Designing an antibody against an arginine-rich surface of a DUF559 protein

The site considered here, on a DUF559 domain-containing protein from Bacteroidota, poses a problem of mixed chemistry. A run of arginines leads into a short nonpolar stretch of loop, beside a helix bearing acidic, basic and aliphatic side chains. Covering charged groups strips them of water, and a binder must repay that cost through salt bridges, hydrogen bonds or close packing.

The target sequence: MKYSEIKKLKQKLRNNFTPSEQTLWRYIRRRQVIGRKFLRQHAIIYDSNESEHFFFIPDFYCHEEKLAIELDGKIHEFTKAKDAKKDEILKSKGIRVLRIKNEELKNIEHVLDKIKSCFNNED

The starting antibody variable domains: VH: QVQLQESGAEVMKPGASVKISCKATGYTSKYFLIEWVKQRPGHGLEWIGEISIHYGYRYYNEKFKGKATFTADTSSNTAYMQLSSLTSEDSAVYYCARSPIDDAYWGQGTTLTVSS VL: DIELTQSPATLSVTPGDSVSLSCRASQSVDGELHWYQQKSHESPRLLIKYANQRLSGIPSRFSGSGSGTDFTLSINSVETEDFGMYFCQQDDDDTITFGGGTKLEIK

Predicted structure:
């Protein structure tokens, strides 16, 4: 996919703010989790050839911790195998992926504890 | 429901220090931040900074570094702001607010008057 | 830091008039712009979050619009209870910034 197409997709995803995304965003925005900055729908380009980019757009991303968060309410059936390949590539680049099921958001404090437990950096 | 209760009004002399408290009740998350805001007549609202009561995170607006110091008491779920070397420019209403989450809870304000 | 410039400083209107309050950011805040009302001797009250999302319990005569650097709070048919100060606030950066305010007063 070309960069201009990625930019348009990113904007479309940011405009389609799901209830689960809104719920989690309330608590992680504005450096609320121990001072770490999270971005919404940030494109991570993990591979390129000369005219195309291969990319990943997590629901949320913290660059300081190289931590991507994906809300896993209903994963597209065809993407589960691709998710494992994507995870392997991201791990090789030092990026961790935390998947949170939408049902877990009923206990937001527990979700925030899981996010914190993925931090490698101190205070 | 979340409520933020600030300490009462203060009258102080120039050069003194004062400590304003903000107690959160109805607390549902240890991760929320307390925002501190100054309001002088004719100057609008100025953000002073923020503190996590439970996790030690603090961030100060550069304008208030050296003026404001944040501390907290986790057992009482209370944030504190100390203002040092008071001058007449510190006379204001000081608000605490829970971090800018959709519900935007604000304390009632603490009026500080600095006069000789 | 991002500066927010509100205009006009004062709006004098008759109840029933419709008004628009402007907030301009020195750089893009995307949609991370919020609107507050403050009456004398009261804490600020959040009206609109994320430029255009009215909070529950806020009258429908209030609406927000804009993105990037230019934002507007509109009040359709001002009521007597609407007089007071209006502030915009951004939190797209690591800091929080407020506009200088617009005073809405009776003509």
């Amino acid at each position: 996919m070309k960069y201009s197409e990625i930019k348009k997709l990113k904007q479309k995803l940011r405009n389609n703010f799901t209830p689960s995304e809104q719920t989690l965003w309330r608590y992680i925005r504005r450096r609320q989790v121990i001072g770490r900055k999270f971005l919404r729908q940030h494109a991570i380009i993990y591979d390129s050839n000369e005219s195309e980019h291969f990319f990943f757009i997590p629901d949320f991303y913290c660059h300081e911790e190289k931590l991507a968060i994906e809300l896993d309410g209903k994963i597209h059936e065809f993407t589960k195998a691709k998710d494992a390949k994507k995870d392997e590539i991201l791990k090789s680049k030092g990026i961790r992926v935390l998947r949170i099921k939408n049902e877990e958001l009923k206990n937001i404090e527990h979700v925030l504890d899981k996010i914190k437990s993925c931090f490698n950096n101190e205070d | 429901q979340v409520q933020l209760q600030e300490s009462g009004a203060e009258v102080m002399k120039p050069g003194a220090s004062v400590k304003i408290s903000c107690k959160a009740t109805g607390y549902t998350s240890k991760y929320f931040l307390i925002e501190w805001v100054k309001q002088r007549p004719g100057h609008g609202l100025e953000w002073i900074g923020e503190i996590s009561i439970h996790y030690g995170y603090r961030y100060y607006n550069e304008k208030f570094k050296g003026k404001a110091t944040f501390t907290a008491d986790t057992s009482s779920n209370t944030a504190y702001m100390q203002l040092s070397s008071l001058t007449s420019e510190d006379s204001a209403v000081y608000y605490c607010a829970r971090s800018p989450i959709d519900d935007a809870y604000w304390g009632q304000g603490t009026t500080l008057t600095v006069s000789s | 830091d991002i500066e927010l410039t509100q205009s006009p400083a004062t709006l004098s209107v008759t109840p029933g008039d419709s008004v628009s309050l402007s907030c301009r950011a020195s750089q893009s805040v995307d949609g991370e712009l919020h609107w507050y009302q403050q009456k004398s001797h009261e804490s600020p009250r959040l009206l609109i979050k994320y430029a255009n999302q009215r909070l529950s319990g806020i009258p429908s005569r209030f609406s927000g619009s804009g993105s990037g650097t230019d934002f507007t709070l509109s009040i359709n048919s001002v009521e007597t209870e609407d007089f007071g100060m209006y502030f915009c606030q951004q939190d797209d950066d690591d800091t929080i910034t407020f506009g200088g305010g617009t005073k809405l007063e009776i003509k």

The structures and the effects on binding are computed rather than measured, and may be mistaken. Numbering is sequential along each chain and follows no antibody scheme. Antibody residues are marked heavy-chain or light-chain, and unmarked residues belong to the target. Each round edits the best design so far, called the parent.

1. Proline in place of heavy-chain Ile101, in the CDR-H3 loop, is predicted to improve binding. The isoleucine rests against the target's Gln32, whereas the proline lies against Arg26 and Tyr27 on a target helix. Its compact ring may fit that surface better, and may also stiffen the antibody loop. The edit is carried forward.

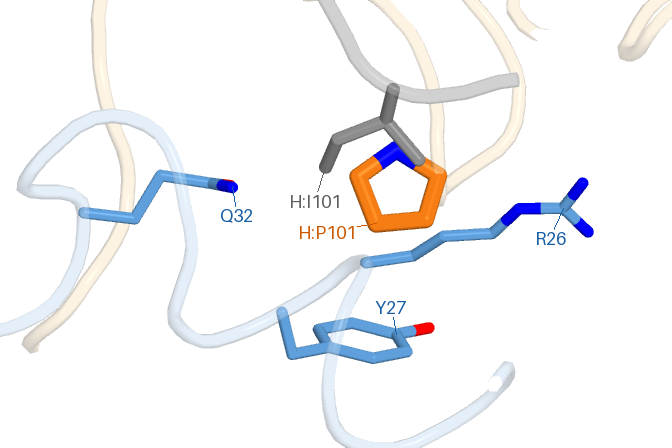
Proline (orange) in place of heavy-chain Ile101 (gray), with target Arg26, Tyr27 and Gln32 in blue. Each close-up shows one of several predicted models, with close polar atoms joined by dashes; the description keeps to bonds found in a majority of the models.

2. Glutamine in place of heavy-chain Ser52 (CDR-H2), together with tyrosine in place of light-chain Glu32 (CDR-L1), is predicted to be advantageous. The serine has no lasting contact, while the longer glutamine reaches the backbone of target Gln32 with a hydrogen bond. The tyrosine gives up the glutamate's salt bridges to Arg26 and Arg29, but still lies against Arg29 and hydrogen-bonds to Trp25. The CDR-L3 backbone also gains hydrogen bonds to Arg29 and Arg30. Either edit could account for the gain, and both enter the parent.

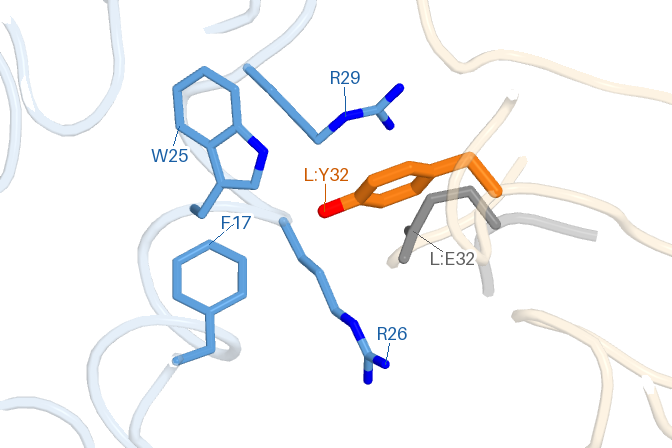
Tyrosine in place of light-chain Glu32, with target Trp25, Arg26 and Arg29.

3. Glutamine in place of heavy-chain Ser29 and isoleucine in place of heavy-chain Tyr31, both in CDR-H1, are predicted to impair binding severely. The serine's hydrogen bond to Glu109 dwindles to a glancing contact. The tyrosine spans Glu109, Leu112, Asp113 and Lys116 and hydrogen-bonds to Asp113. Isoleucine keeps Glu109 and Leu112 and adds Tyr27, but loses the rest as the antibody shifts on the target. Either lost hydrogen bond may contribute, and the parent stands.

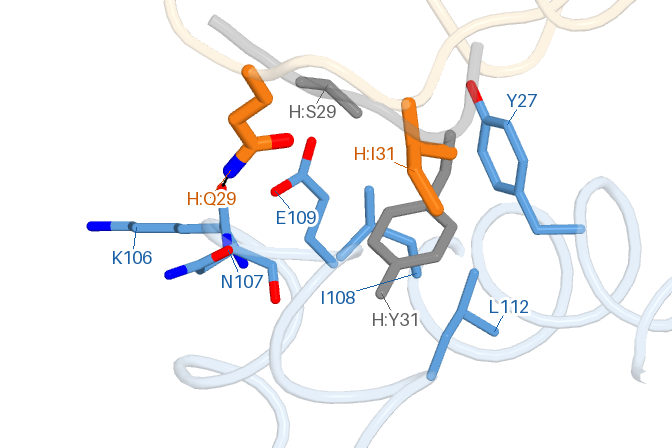
Isoleucine and glutamine in place of heavy-chain Tyr31 and Ser29, near target Tyr27, Glu109 and Leu112, with the old binder laid onto the new pose.

4. Isoleucine in place of light-chain Thr95, in CDR-L3, is predicted to be tolerated. The threonine only grazes Arg30 and the isoleucine makes no consistent contact, so the hydroxyl probably matters little to the interface. With no gain, the edit is not kept.

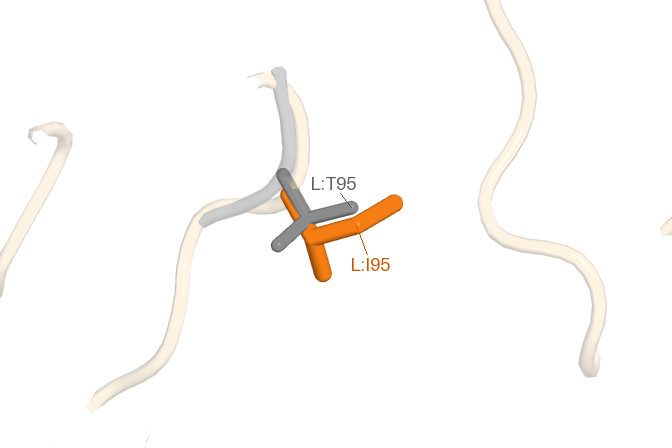
Isoleucine in place of light-chain Thr95, with no target residue near enough to draw.

5. Threonine in place of light-chain Asp92, in CDR-L3, scores about level with the parent. This position hydrogen-bonds to Arg29 through its backbone, which threonine does as well. The neighbouring light-chain Asp93 and Asp94 gain salt bridges to Lys37 without evident net benefit, and the parent is retained.

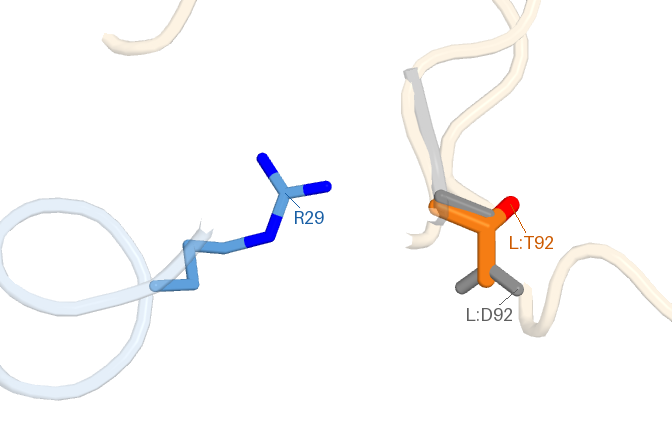
Threonine in place of light-chain Asp92, beside target Arg29.

6. A design with alanine in place of heavy-chain Tyr55 (CDR-H2) and aspartate in place of light-chain Tyr32 scores below the parent. Alanine still touches Ile34 but no longer reaches Lys116. Aspartate forms a salt bridge to Arg29, at the expense of packing against that residue and hydrogen bonding to Trp25. The new charge pair apparently cannot make up for losing both aromatic side chains, although their separate costs are unknown. Neither edit is kept.

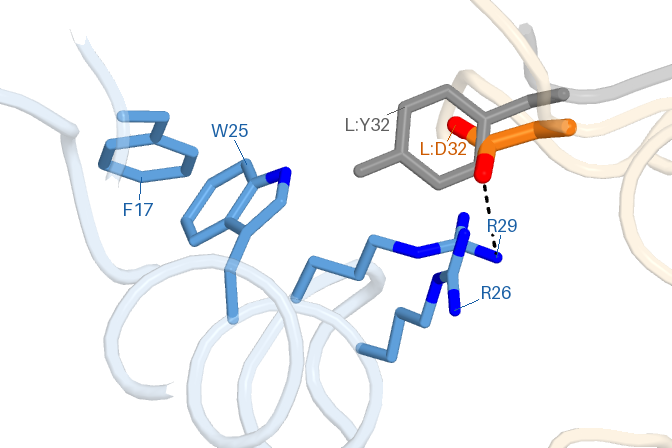
Aspartate in place of light-chain Tyr32, with target Trp25, Arg26 and Arg29.

7. Threonine in place of heavy-chain Tyr57, in CDR-H2, is predicted to leave binding essentially unchanged. The tyrosine covers Arg31, Ile34 and Gly35, of which threonine retains only Ile34, while light-chain Asp30 gains a salt bridge to Arg40. A large ring seems dispensable here, but the parent stays.

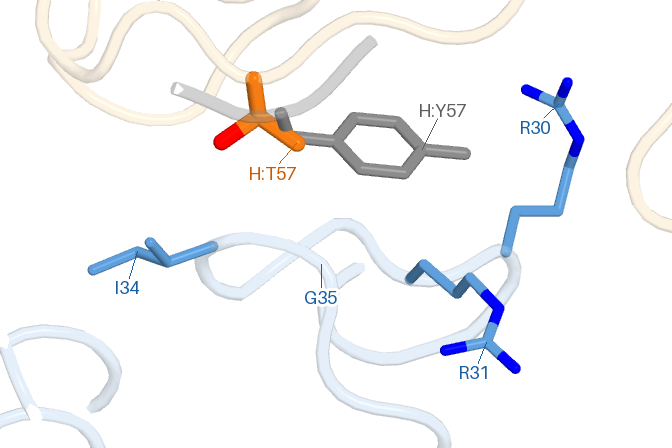
Threonine in place of heavy-chain Tyr57, with target Arg31, Ile34 and Gly35.

8. Aspartate in place of heavy-chain Gly56, in CDR-H2, is predicted to be neutral. Neither residue holds a contact with the target, so the added charge has no steady partner. The backbone of heavy-chain Lys30 loses its hydrogen bond to Glu109 at no apparent cost. The glycine remains.

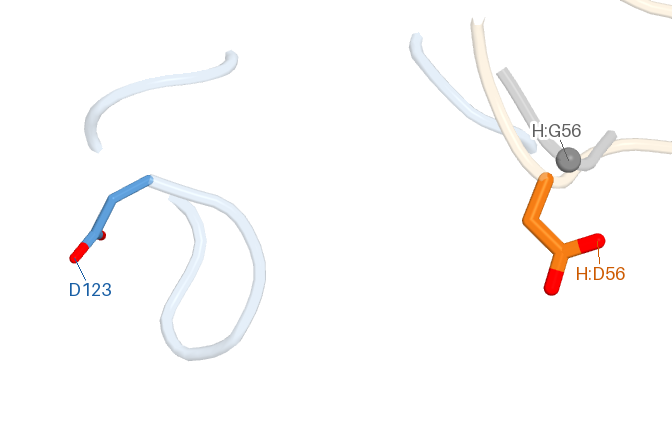
Aspartate in place of heavy-chain Gly56, with target Asp123.

9. Threonine in place of heavy-chain Tyr31, combined with histidine in place of heavy-chain Gly56, is predicted to be highly damaging. Threonine touches Ile34 but makes none of the tyrosine's contacts from Glu109 to Lys116, and heavy-chain Lys30 and Tyr55 also let go of that helix. The histidine meets Asp123. Release of the helix is the likelier cause, though the histidine cannot be excluded. Both edits are dropped.

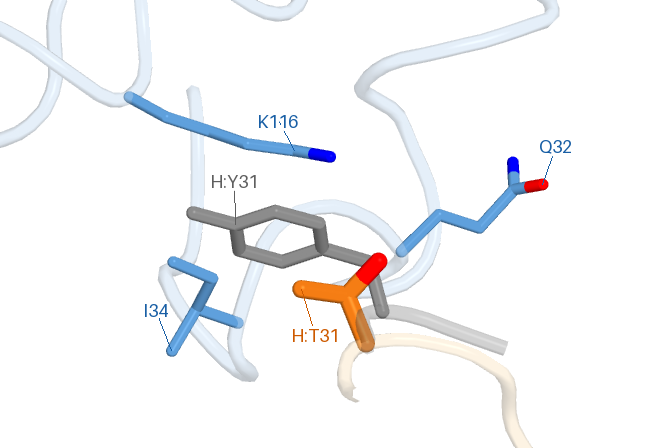
Threonine in place of heavy-chain Tyr31, near target Gln32, Ile34 and Lys116, with the old binder laid onto the new pose.

10. Isoleucine in place of heavy-chain Thr28 (CDR-H1) and glutamine in place of heavy-chain Tyr57 are predicted to be tolerated. The first removes only a marginal contact with Glu109. The second keeps Ile34 and Gly35 while leaving Arg31, which again suggests that this position does not need a ring. The parent is unchanged.

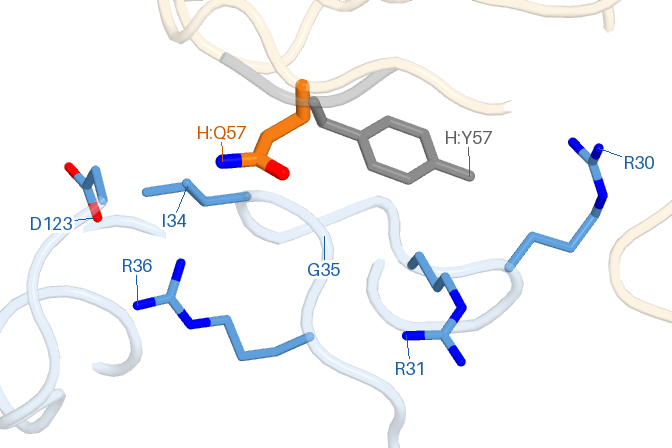
Glutamine in place of heavy-chain Tyr57, with target Arg31, Ile34 and Gly35.

11. With tyrosine in place of light-chain Asp92, the design scores roughly even with the parent. The backbone hydrogen bond to Arg29 gives way to a faint contact. Taken with round 5, this suggests that neither the charge nor that bond is essential. The edit is set aside.

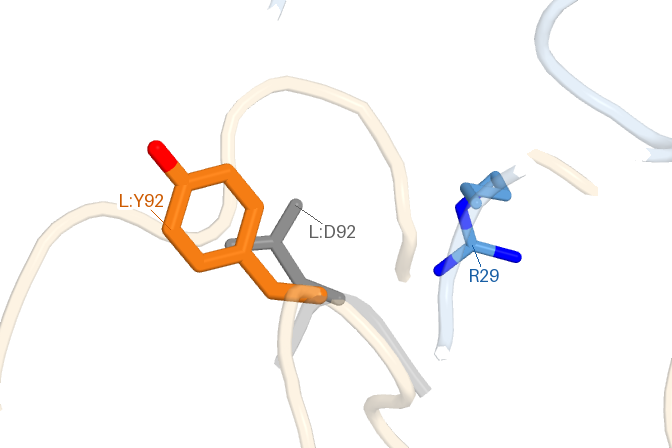
Tyrosine in place of light-chain Asp92, beside target Arg29.

12. Asparagine in place of heavy-chain Glu50 (CDR-H2) and leucine in place of light-chain Asp91 (CDR-L3) are predicted to have little net effect. Their respective salt bridges to Arg30 and Arg29 disappear, but leucine preserves the backbone hydrogen bond to Arg29 and the packing against Arg30. Other antibody residues gain packing against Trp25, Arg31 and Ile34, while hydrogen bonds to Trp25 and Arg30 are lost. The new packing, and the lower cost of burying uncharged groups, may offset the polar losses. Neither edit is adopted.

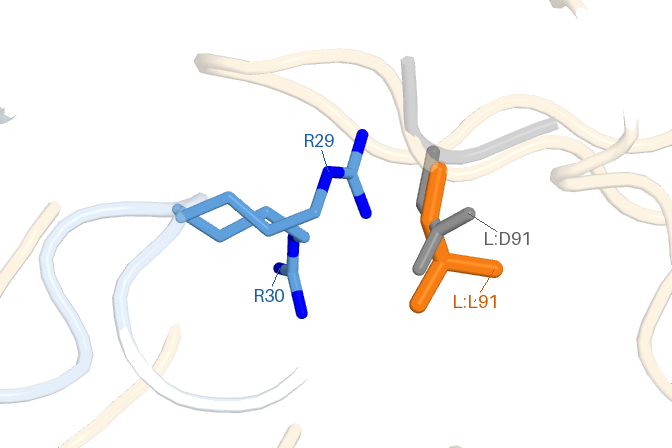
Leucine in place of light-chain Asp91, with target Arg29 and Arg30.

13. Arginine in place of heavy-chain Lys30 and aspartate in place of heavy-chain Tyr31 are predicted to impair binding. The arginine has no stable contact, and the lysine's backbone hydrogen bond to Glu109 is gone. As the antibody repositions, aspartate leaves the helix for Gln32 and the backbone of Ile34. A short carboxylate is plausibly a poor substitute for a ring beside the acidic Glu109 and Asp113, although the edits are not tested separately. The parent stands.

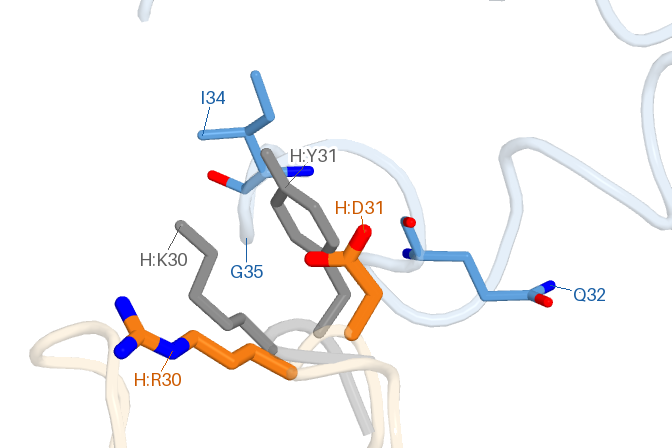
Aspartate and arginine in place of heavy-chain Tyr31 and Lys30, near target Gln32, Ile34 and Gly35, with the old binder laid onto the new pose.

14. A design with leucine in place of heavy-chain Pro100 (CDR-H3), glutamate in place of light-chain Gln53 (CDR-L2) and asparagine in place of light-chain Asp93 (CDR-L3) scores above the parent. Leucine settles against Arg30 and Gln32, where proline has no lasting contact. Glutamate turns a slight contact with Arg26 into a salt bridge. Asparagine loses a backbone hydrogen bond to Arg30, and light-chain Asp92 loses its bond to Arg29. The added packing and charge pairing probably outweigh these losses, but no edit can be credited alone. All three are carried forward.

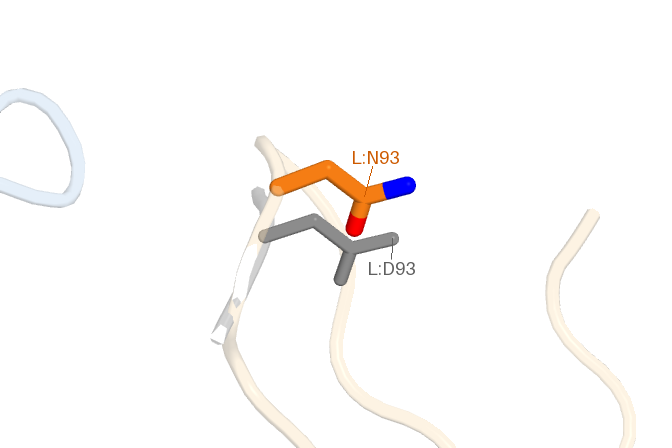
Asparagine in place of light-chain Asp93, with no target residue near enough to draw.

15. Valine in place of heavy-chain Tyr31, with threonine in place of light-chain Ile96 (CDR-L3), scores far below the new parent. Like isoleucine in round 3, valine contacts Tyr27, Glu109 and Leu112 but misses Asp113. Threonine replaces packing against Arg30 with a hydrogen bond. The antibody shifts, and heavy-chain Glu35 exchanges Arg30 for Arg26 as its salt-bridge partner. Either edit could drive the rearrangement, and neither is kept.

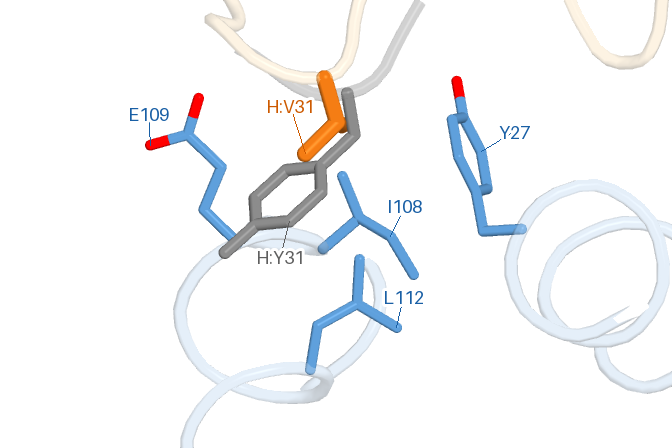
Valine in place of heavy-chain Tyr31, near target Tyr27, Glu109 and Leu112, with the old binder laid onto the new pose.

16. Arginine in place of heavy-chain Tyr31 is predicted to be damaging. It pairs with Glu109 and touches Leu112, but forfeits the tyrosine's packing against Val33, Ile34 and Asp113 and its hydrogen bond to Asp113. Heavy-chain Lys30 also loses its bonds to the helix. This round isolates the position, and suggests that a complementary charge cannot replace a broad ring tipped with a hydroxyl. The tyrosine stays.

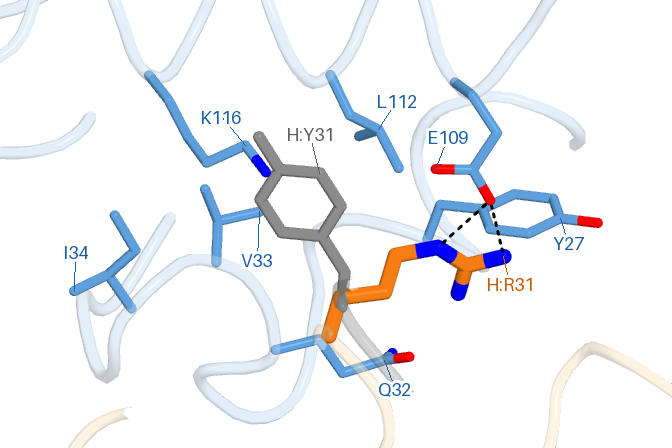
Arginine in place of heavy-chain Tyr31, with target Val33, Ile34, Glu109 and Leu112.

The best design combines the edits of rounds 1, 2 and 14. It scores far above the starting antibody, and its interface is predicted with confidence.

The final sequence: VH: QVQLQESGAEVMKPGASVKISCKATGYTSKYFLIEWVKQRPGHGLEWIGEIQIHYGYRYYNEKFKGKATFTADTSSNTAYMQLSSLTSEDSAVYYCARSLPDDAYWGQGTTLTVSS VL: DIELTQSPATLSVTPGDSVSLSCRASQSVDGYLHWYQQKSHESPRLLIKYANERLSGIPSRFSGSGSGTDFTLSINSVETEDFGMYFCQQDDNDTITFGGGTKLEIK

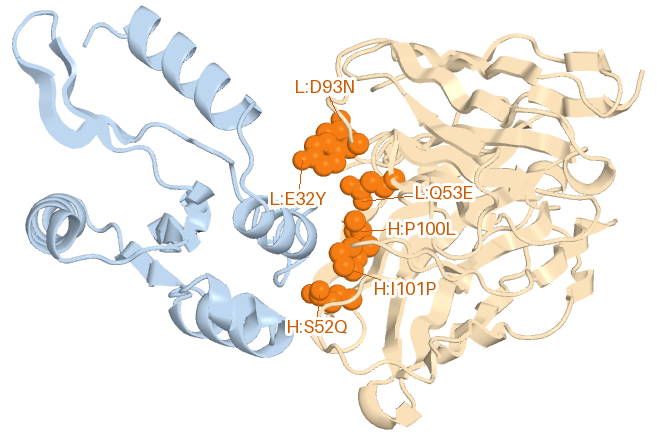
The whole final complex, with the target pale blue, the antibody pale orange and side chains that differ from the start as orange spheres.

Against the helix running from Glu109 to Lys116, the predictions favor heavy-chain Tyr31, which combines broad packing with a hydrogen bond to Asp113 and is supported by heavy-chain Ser29, Lys30 and Tyr55. Every design that replaces it scores lower. Those with beta-branched residues fare worst, though each carries a second edit.

Across Trp25 to Ile34, the predictions favor nonpolar packing from heavy-chain Pro101. They also favor, on the evidence of combined edits only, an aliphatic heavy-chain Leu100, an amide that reaches the target backbone at heavy-chain Gln52, an aromatic light-chain Tyr32 against Arg29, and an acidic light-chain Glu53 facing Arg26. Heavy-chain Glu35 and light-chain Asp94 pair with Arg30 and Arg31 respectively, but their importance is untested.

Not every arginine contact needs an acid, since heavy-chain Glu50 and light-chain Asp91 can be neutralized together with little predicted effect. Heavy-chain positions 28 and 57 and light-chain positions 92 and 95 also accept the substitutions tried. What the predictions chiefly discourage is giving up the tyrosine packing on the Glu109 to Lys116 helix for smaller or charged side chains, even when a new salt bridge results.